# Side-chain swaps in a minibinder for a C-type lysozyme inhibitor domain

The target was a C-type lysozyme inhibitor domain-containing protein from *Nitratireductor arenosus*.

Target sequence: MADGSGADAGRASAPRGKATYRCDDGARMAVENRGASVIVTVDDSAPIILPASPADSRIRYGAPPYALLLDRNEALLMKSGAAPNTCRR

Starting minibinder: MSKLEKAVKELKKVLSKYAKQMKKHQKKFEEFMEKALKTKDKKEFEKINQEGAKEQVKLPLEVDVSSKDILRIRDLFKEIEENWLKENQ

Folding the sequences together gives this model.
Amino acid sequence: MADGSGADAGRASAPRGKATYRCDDGARMAVENRGASVIVTVDDSAPIILPASPADSRIRYGAPPYALLLDRNEALLMKSGAAPNTCRR
Amino acid sequence: MSKLEKAVKELKKVLSKYAKQMKKHQKKFEEFMEKALKTKDKKEFEKINQEGAKEQVKLPLEVDVSSKDILRIRDLFKEIEENWLKENQ
Repeated sequence: MADGSGADAGRASAPRGKATYRCDDGARMAVENRGASVIVTVDDSAPIILPASPADSRIRYGAPPYALLLDRNEALLMKSGAAPNTCRR
Repeated sequence: MSKLEKAVKELKKVLSKYAKQMKKHQKKFEEFMEKALKTKDKKEFEKINQEGAKEQVKLPLEVDVSSKDILRIRDLFKEIEENWLKENQ
């Protein structure tokens, strides 16, 4: 991994590239981490692209109705109208 | 103070940081915190816990809550549920 900007230096990392998470609700979530955005696929659903929000974040991604927060080997997936879903890799 | 009471107090503290931004959400979170301390009925707790979880998901979409605090609120909800079950099962 290239040395990151100062924004990435002091925090627990989420891996760039592809990772698969297993979620508390039983779903499988694939995340492709591109740094400035992520591509999220839950089970067989269509992929969704979530930009970093704020743009310089490397742990917070979202566009309504979704938000995704990355924390080490965990990802918290939130969708309007549903309970928060904790996923682990 | 019991672990349940401590977790509820901490959740109230975190939420109070955003009281102005959360005005329309505040009543639901206050109801959750009050009933988590008072109810002994598992069905009632499950209902208020589910309603609190739905309200929690609205925060990153509708309120400018920091990523750190979103994750902390998620953890405090889990802690409250865990300790409620220990004290009431």

All structures and binding effects were computed, not measured, and may be mistaken.

## Val57Asp

The Val57Asp mutant was disfavored by the calculation. In the starting design, Val57 of binder helix 3 rested against the target's Met78, Lys79 and Pro84; with aspartate, no reliable complex emerged. Burying a carboxylate against this largely nonpolar patch probably cost too much desolvation.

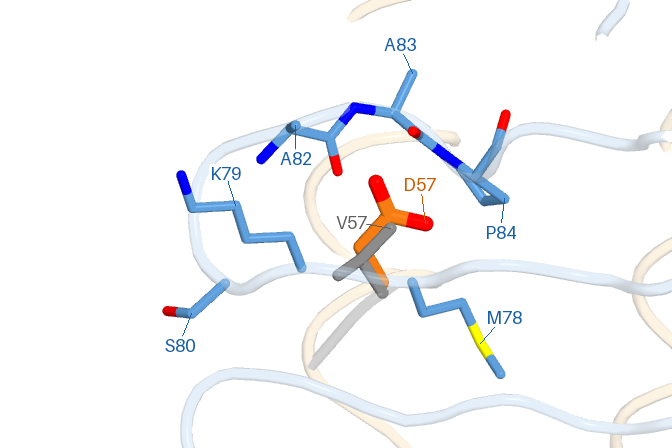
Val57Asp laid onto the earlier pose near target Met78, Lys79 and Pro84, with the old side chain gray, the new one orange and target residues blue. Here and below, any dashes link polar atoms that lie close in one sampled model; the description keeps to bonds found in a majority of the models.

## Leu61Tyr/Ile70Lys

Leu61Tyr/Ile70Lys was less likely to bind, by the model, and its placement was uncertain. Leu61 in helix 3 had only grazed the target's Pro64–Tyr66 stretch and Ser80, whereas Ile70 in helix 4 lay against target Leu69 and Met78. A charge on that hydrophobic surface was a plausible cause, although the tyrosine may have contributed.

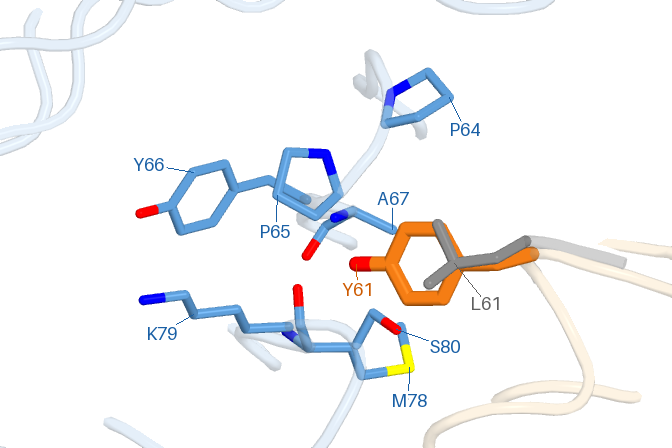
Leu61Tyr laid onto the earlier pose beside target Pro65, Tyr66 and Ser80.

## Val57Tyr/Ser67Asp/Leu71Glu/Lys78Tyr

Val57Tyr/Ser67Asp/Leu71Glu/Lys78Tyr gave a predicted loss, with no dependable pose. Binder Leu71, in helix 4, had covered the target's Leu69, Asp71 and Leu76, so glutamate may have both removed packing and repelled the aspartate. Binder Ser67 and Lys78 had made only marginal contact, and tyrosine added considerable bulk at position 57.

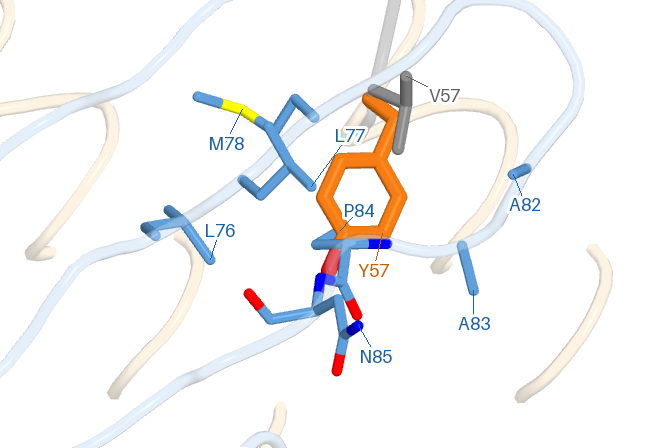
Val57Tyr laid onto the earlier pose near target Leu76, Met78 and Pro84.

## Ala53Val/Leu61Val

The Ala53Val/Leu61Val mutant was inferior by the score and could not be placed reliably. Both binder positions had been peripheral, with Ala53 just reaching the target's Ala83 and Pro84. Those faint contacts explained little, but β-branched valine is a relatively poor helix former and may have unsettled helix 3.

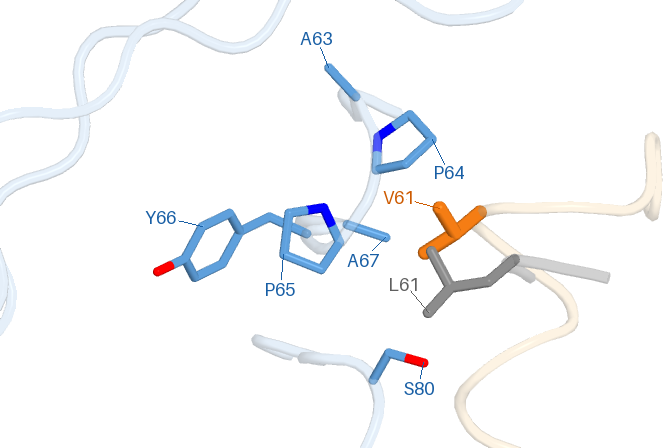
Leu61Val beside target Pro64, Pro65, Tyr66 and Ser80.

## Gln56Asn/Ser66Thr/Ile70Val/Lys78Tyr

Gln56Asn/Ser66Thr/Ile70Val/Lys78Tyr was predicted to bind more weakly, in no well-defined orientation. The swaps shortened binder Gln56, which had leaned on target Pro84, and binder Ile70, which had met target Leu69 and Met78. Reduced reach was one possible reason. The binder's loop residue Ser66 had merely brushed target Arg60.

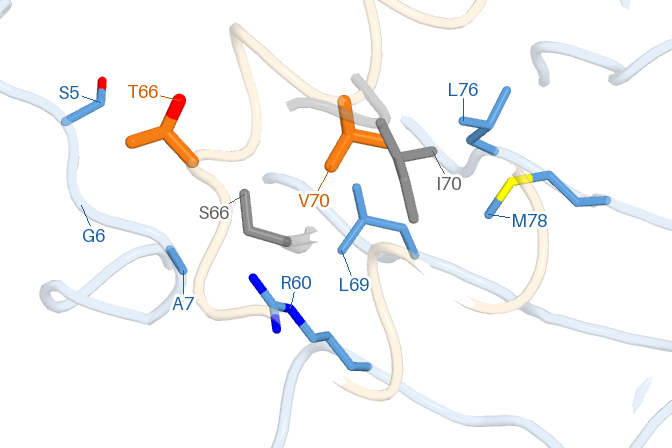
Ile70Val and Ser66Thr near target Arg60, Leu69 and Met78.

## Ile70Phe/Lys78Tyr

The calculation disfavored Ile70Phe/Lys78Tyr and found no convincing pose. Phenylalanine preserved the nonpolar character facing target Leu69 and Met78, while tyrosine removed a binder charge from the vicinity of target Asp24 and Thr86. Every mutant containing Lys78Tyr had fared poorly, but none isolated it.

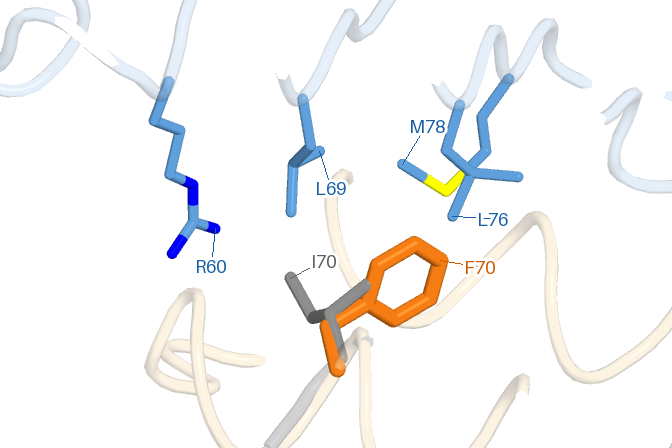
Ile70Phe laid onto the earlier pose near target Leu69, Leu76 and Met78.

## Lys6Glu/Val57Tyr/Val65Ile/Ile70Leu

A predicted loss followed Lys6Glu/Val57Tyr/Val65Ile/Ile70Leu, and the binding mode became uncertain. Binder Lys6 had no persistent target contact, and Val65 had hydrogen-bonded to target Arg60 through its backbone, which isoleucine could also do. Suspicion therefore fell on the altered packing of binder positions 57 and 70 around target Met78.

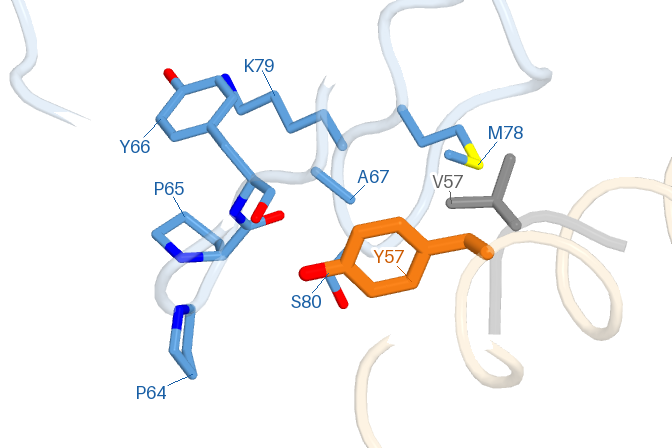
Val57Tyr near target Tyr66, Met78 and Lys79.

## Pro60Phe/Leu61Lys/Ile70Leu/Arg74Lys

By the model, Pro60Phe/Leu61Lys/Ile70Leu/Arg74Lys was less likely to bind, and no trustworthy complex was obtained. Binder Pro60, in helix 3, had sat on target Ala67 and Met78. Binder Arg74, in helix 4, had formed a salt bridge with target Glu74, lain across Leu76 and hydrogen-bonded to Thr86. Lysine kept the charge but perhaps could not reproduce that arrangement; the other swaps confounded the comparison.

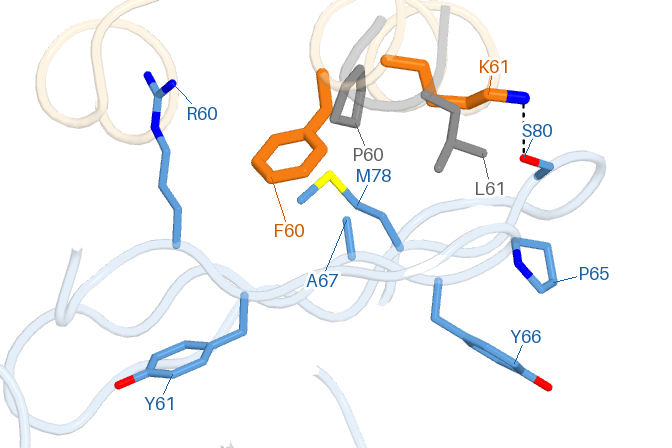
Pro60Phe and Leu61Lys near target Arg60, Tyr66, Ala67 and Met78.

## Ala53Val/Arg74Gln

Ala53Val/Arg74Gln was inferior by the score, again without a settled pose. Neutral glutamine could not replace the binder's salt bridge to target Glu74. This was a reasonable explanation, though the valine near target Ala83 and Pro84 could not be excluded.

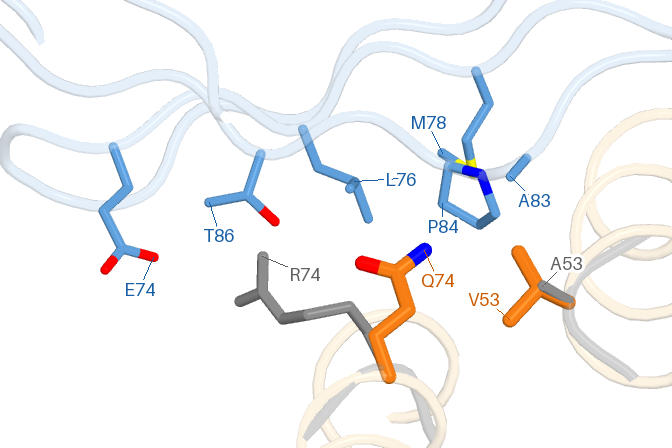
Arg74Gln and Ala53Val laid onto the earlier pose near target Glu74, Leu76, Pro84 and Thr86.

## Pro60Met/Lys78Arg

Pro60Met/Lys78Arg was favored by the calculation and replaced the starting design as the current lead. Binder Met60 retained proline's contacts with target Ala67 and Met78, extended to Leu69, and made a backbone hydrogen bond to Arg60. Binder Arg78 formed a salt bridge with target Glu74, which lysine had not done. Longer reach may have helped at both sites, but their contributions were not separated.

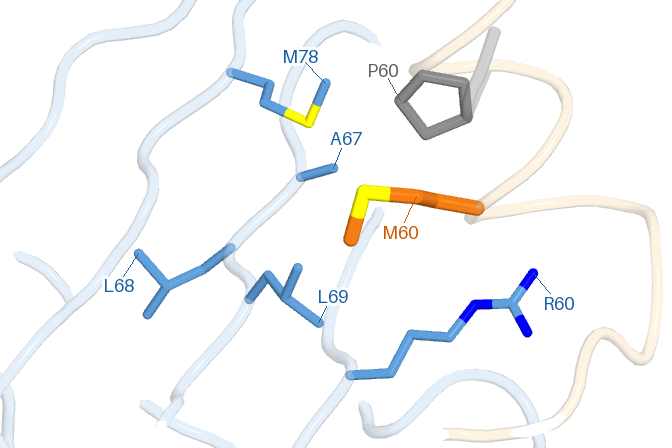
Pro60Met among target Arg60, Ala67, Leu69 and Met78.

## Ala53Leu/Leu61Met

Ala53Leu/Leu61Met produced a large predicted gain, and both swaps were carried forward. Binder Ala53 had scarcely reached target Ala82, whereas leucine lay against Ala83 and Pro84. Binder Leu61 had contacted target Gly62–Pro64; methionine instead settled among Pro65, Tyr66, Ala67, Met78 and Lys79. The longer side chains apparently filled out the hydrophobic interface.

Elsewhere, binder Lys54 gained contact with target Ala82 and binder Ser67 hydrogen-bonded to target Asp8, while binder Val63 lost its backbone bond to target Arg60.

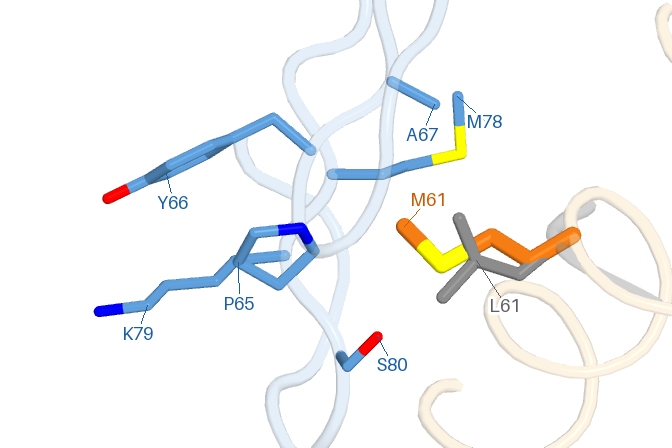
Leu61Met near target Tyr66, Ala67, Met78 and Lys79, with the old binder laid onto the new pose.

## Leu71Gly/Arg74Lys

Leu71Gly/Arg74Lys was predicted to bind far more weakly than the current lead and lacked a reliable pose. Binder Leu71 had touched target Arg11, Ile59, Leu69 and Asp71. Binder Arg74, despite lying near target Arg11, had covered Leu76 and paired with Asp71 and Glu74. Glycine removed the leucine's packing and may have loosened helix 4, while lysine offered fewer hydrogen-bond donors than arginine.

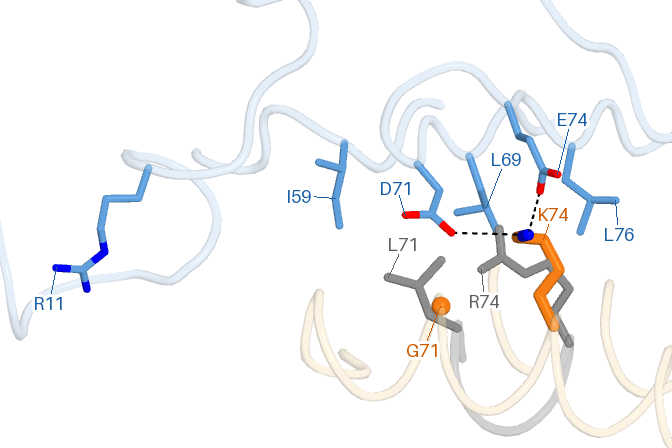
Arg74Lys and Leu71Gly near target Arg11, Leu69, Asp71 and Glu74.

## Lys54Arg/Ile70Leu/Leu71Ala/Arg74Tyr

The calculation strongly disfavored Lys54Arg/Ile70Leu/Leu71Ala/Arg74Tyr, leaving its position on the target unresolved. The swaps at binder Lys54, against target Gly81–Ala83, and binder Ile70, against target Leu69, were conservative. More probably, the damage came from truncating binder Leu71 and removing the charge that paired with target Asp71 and Glu74.

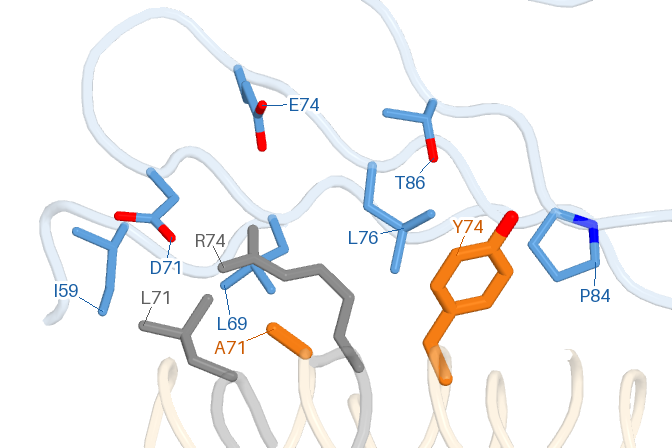
Arg74Tyr and Leu71Ala near target Leu69, Asp71, Glu74 and Leu76.

## Met60Trp/Met61Leu/Ser66Tyr/Asp75Asn

Met60Trp/Met61Leu/Ser66Tyr/Asp75Asn was far inferior by the score, and the binder shifted. Binder Trp60 made a backbone bond to target Arg60 and still touched Met78, but exchanged packing on Arg60 and Ala67 for Leu76 and Pro84. Binder Leu61 rested only on target Ser80, giving up methionine's broad contact. Binder Tyr66 found no steady partner, and Asn75 hardly reached target Glu74.

The hydrogen bonds from binder Val65 to target Arg60 and from binder Ser67 to target Asp8 also disappeared. A bulky indole beside a shorter, branched residue may have fitted this surface poorly.

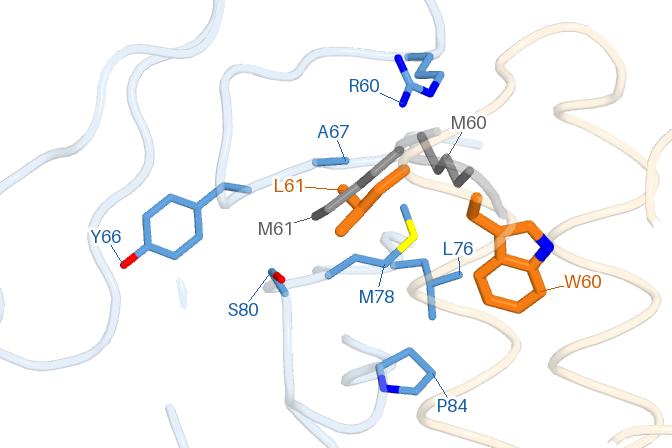
Met61Leu and Met60Trp near target Arg60, Met78, Ser80 and Pro84.

## Val57Thr

The Val57Thr mutant was predicted to bind more tightly and became the current lead. Valine had nestled against target Met78, Ala83 and Pro84; threonine instead hydrogen-bonded to the backbone of Ala82. Similar in shape to valine and, unlike aspartate, uncharged, it seemed well suited to the border between the hydrophobic patch and the target loop.

Nearby contacts rearranged: binder Gln56 met target Pro84, binder Ser67 moved from target Ile59 to Leu69, and binder Arg74 bonded to target Thr86. Binder Met60 and Arg74 lost packing on target Arg60 and Asp71, respectively.

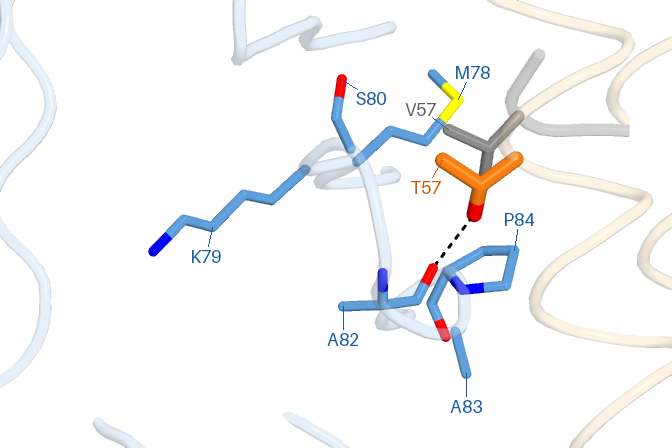
Val57Thr beside target Met78, Ala82, Ala83 and Pro84.

## Ser67Gly

Ser67Gly caused a large predicted loss. The serine, early in binder helix 4, had rested on target Leu69, whereas glycine only skimmed Ile59, and the pose moved. New contacts, including a salt bridge from binder Asp64 to target Arg60, accompanied the loss of those from binder Arg74 to target Thr86 and from binder Arg78 to target Asp24. The small side chain may have helped hold the helix in position.

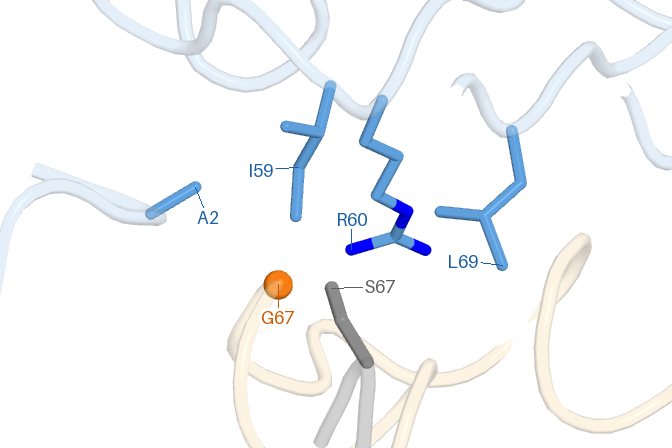
Ser67Gly near target Ile59, Arg60 and Leu69.

## Lys68Ser

Lys68Ser was less likely to bind, by the model. Neither residue at this helix 4 position touched the target consistently, so the contacts offered no explanation.

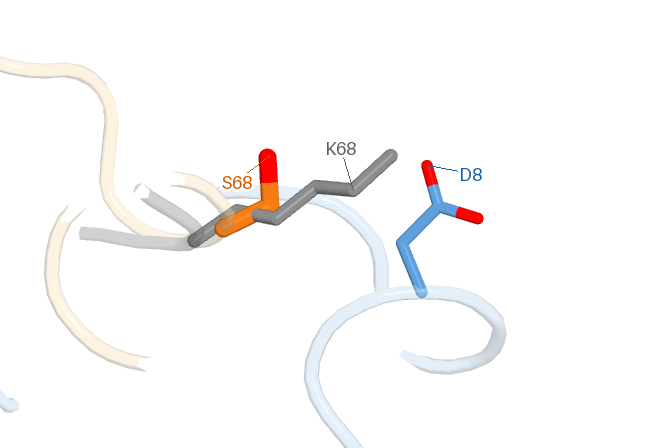
Lys68Ser with target Asp8, the old binder laid onto the new pose.

## Gln26Lys

Gln26Lys was strongly disfavored by the calculation, although this helix 2 position made no lasting target contact in either form. Binder Thr57 and Met60 gained packing, while binder Gln56 left target Pro84 and binder Arg78 lost its salt bridge to target Asp24. Any effect was presumably indirect, and these changes did not account for its size.

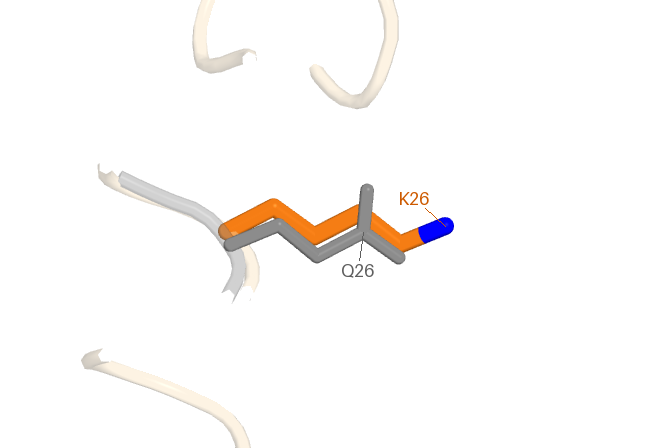
Gln26Lys, with the old binder laid onto the new pose and no target residue close enough to be drawn.

## Lys24Glu/Leu53Met/Lys68Ser/Ile70Phe

Lys24Glu/Leu53Met/Lys68Ser/Ile70Phe was superior by the score, and all four swaps were retained. Binder Met53 kept leucine's contacts with target Ala83 and Pro84, and Phe70 reached target Met78 as well as Leu69, which isoleucine had touched. Binder positions 24 and 68 remained without steady contacts. Binder Lys54, Thr57 and Met60 gained packing on target Ala83, Met78 and Arg60, respectively, although the Ser67 contact with target Leu69 and the arginine links to target Thr86 (from Arg74) and Asp24 (from Arg78) were lost.

Fuller hydrophobic coverage may have helped, but no swap could be credited individually. Lys68Ser had been disfavored alone, and Ile70Phe alongside Lys78Tyr, suggesting that context mattered.

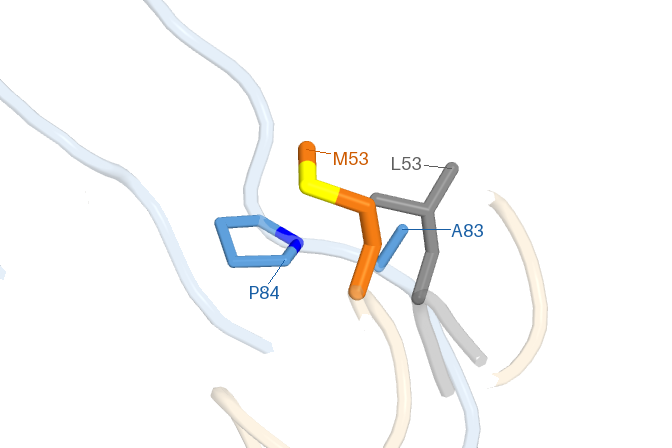
Leu53Met against target Ala83 and Pro84.

## The final design and the target's requirements

This last mutant was the best overall, with a confidently modelled interface and a large predicted gain over the start. It carried Lys24Glu/Ala53Met/Val57Thr/Pro60Met/Leu61Met/Lys68Ser/Ile70Phe/Lys78Arg.

Final sequence: MSKLEKAVKELKKVLSKYAKQMKEHQKKFEEFMEKALKTKDKKEFEKINQEGMKEQTKLMMEVDVSSSDFLRIRDLFREIEENWLKENQ

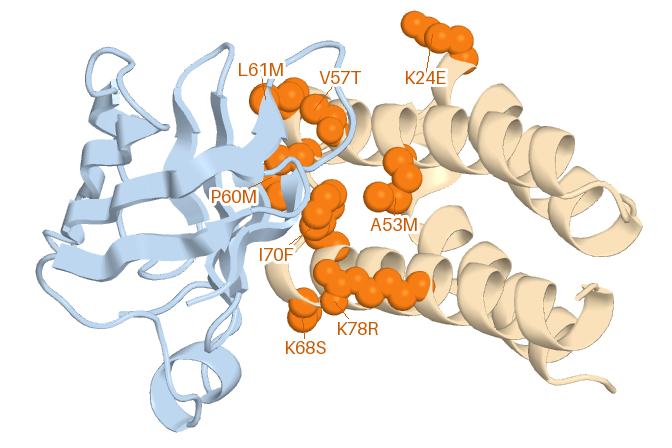
The final complex, with the target pale blue, the binder pale orange and side chains differing from the start shown as orange spheres.

The predictions favored nonpolar coverage of the target strands around Ala67, Leu69 and Met78, supplied by flexible methionines at binder positions 60 and 61, isoleucine or phenylalanine at 70, and leucine at 71. Against the target's Ala82–Pro84 loop, they favored leucine or methionine at binder position 53 and a small, neutral hydrogen-bonding residue, threonine, at 57, flanked by Lys54 and Gln56. Binder arginines at 74 and 78 complemented the target's acidic Asp71 and Glu74, while the backbone of binder Val65 engaged target Arg60.

The calculation disfavored aspartate at binder position 57, glycine at 67 and, for unclear reasons, lysine at 26. Less certainly, because the swaps came in combination, it argued against tyrosine at 57 or 78, aromatic bulk at 60, charge at 70, small or acidic residues at 71, and replacing Arg74.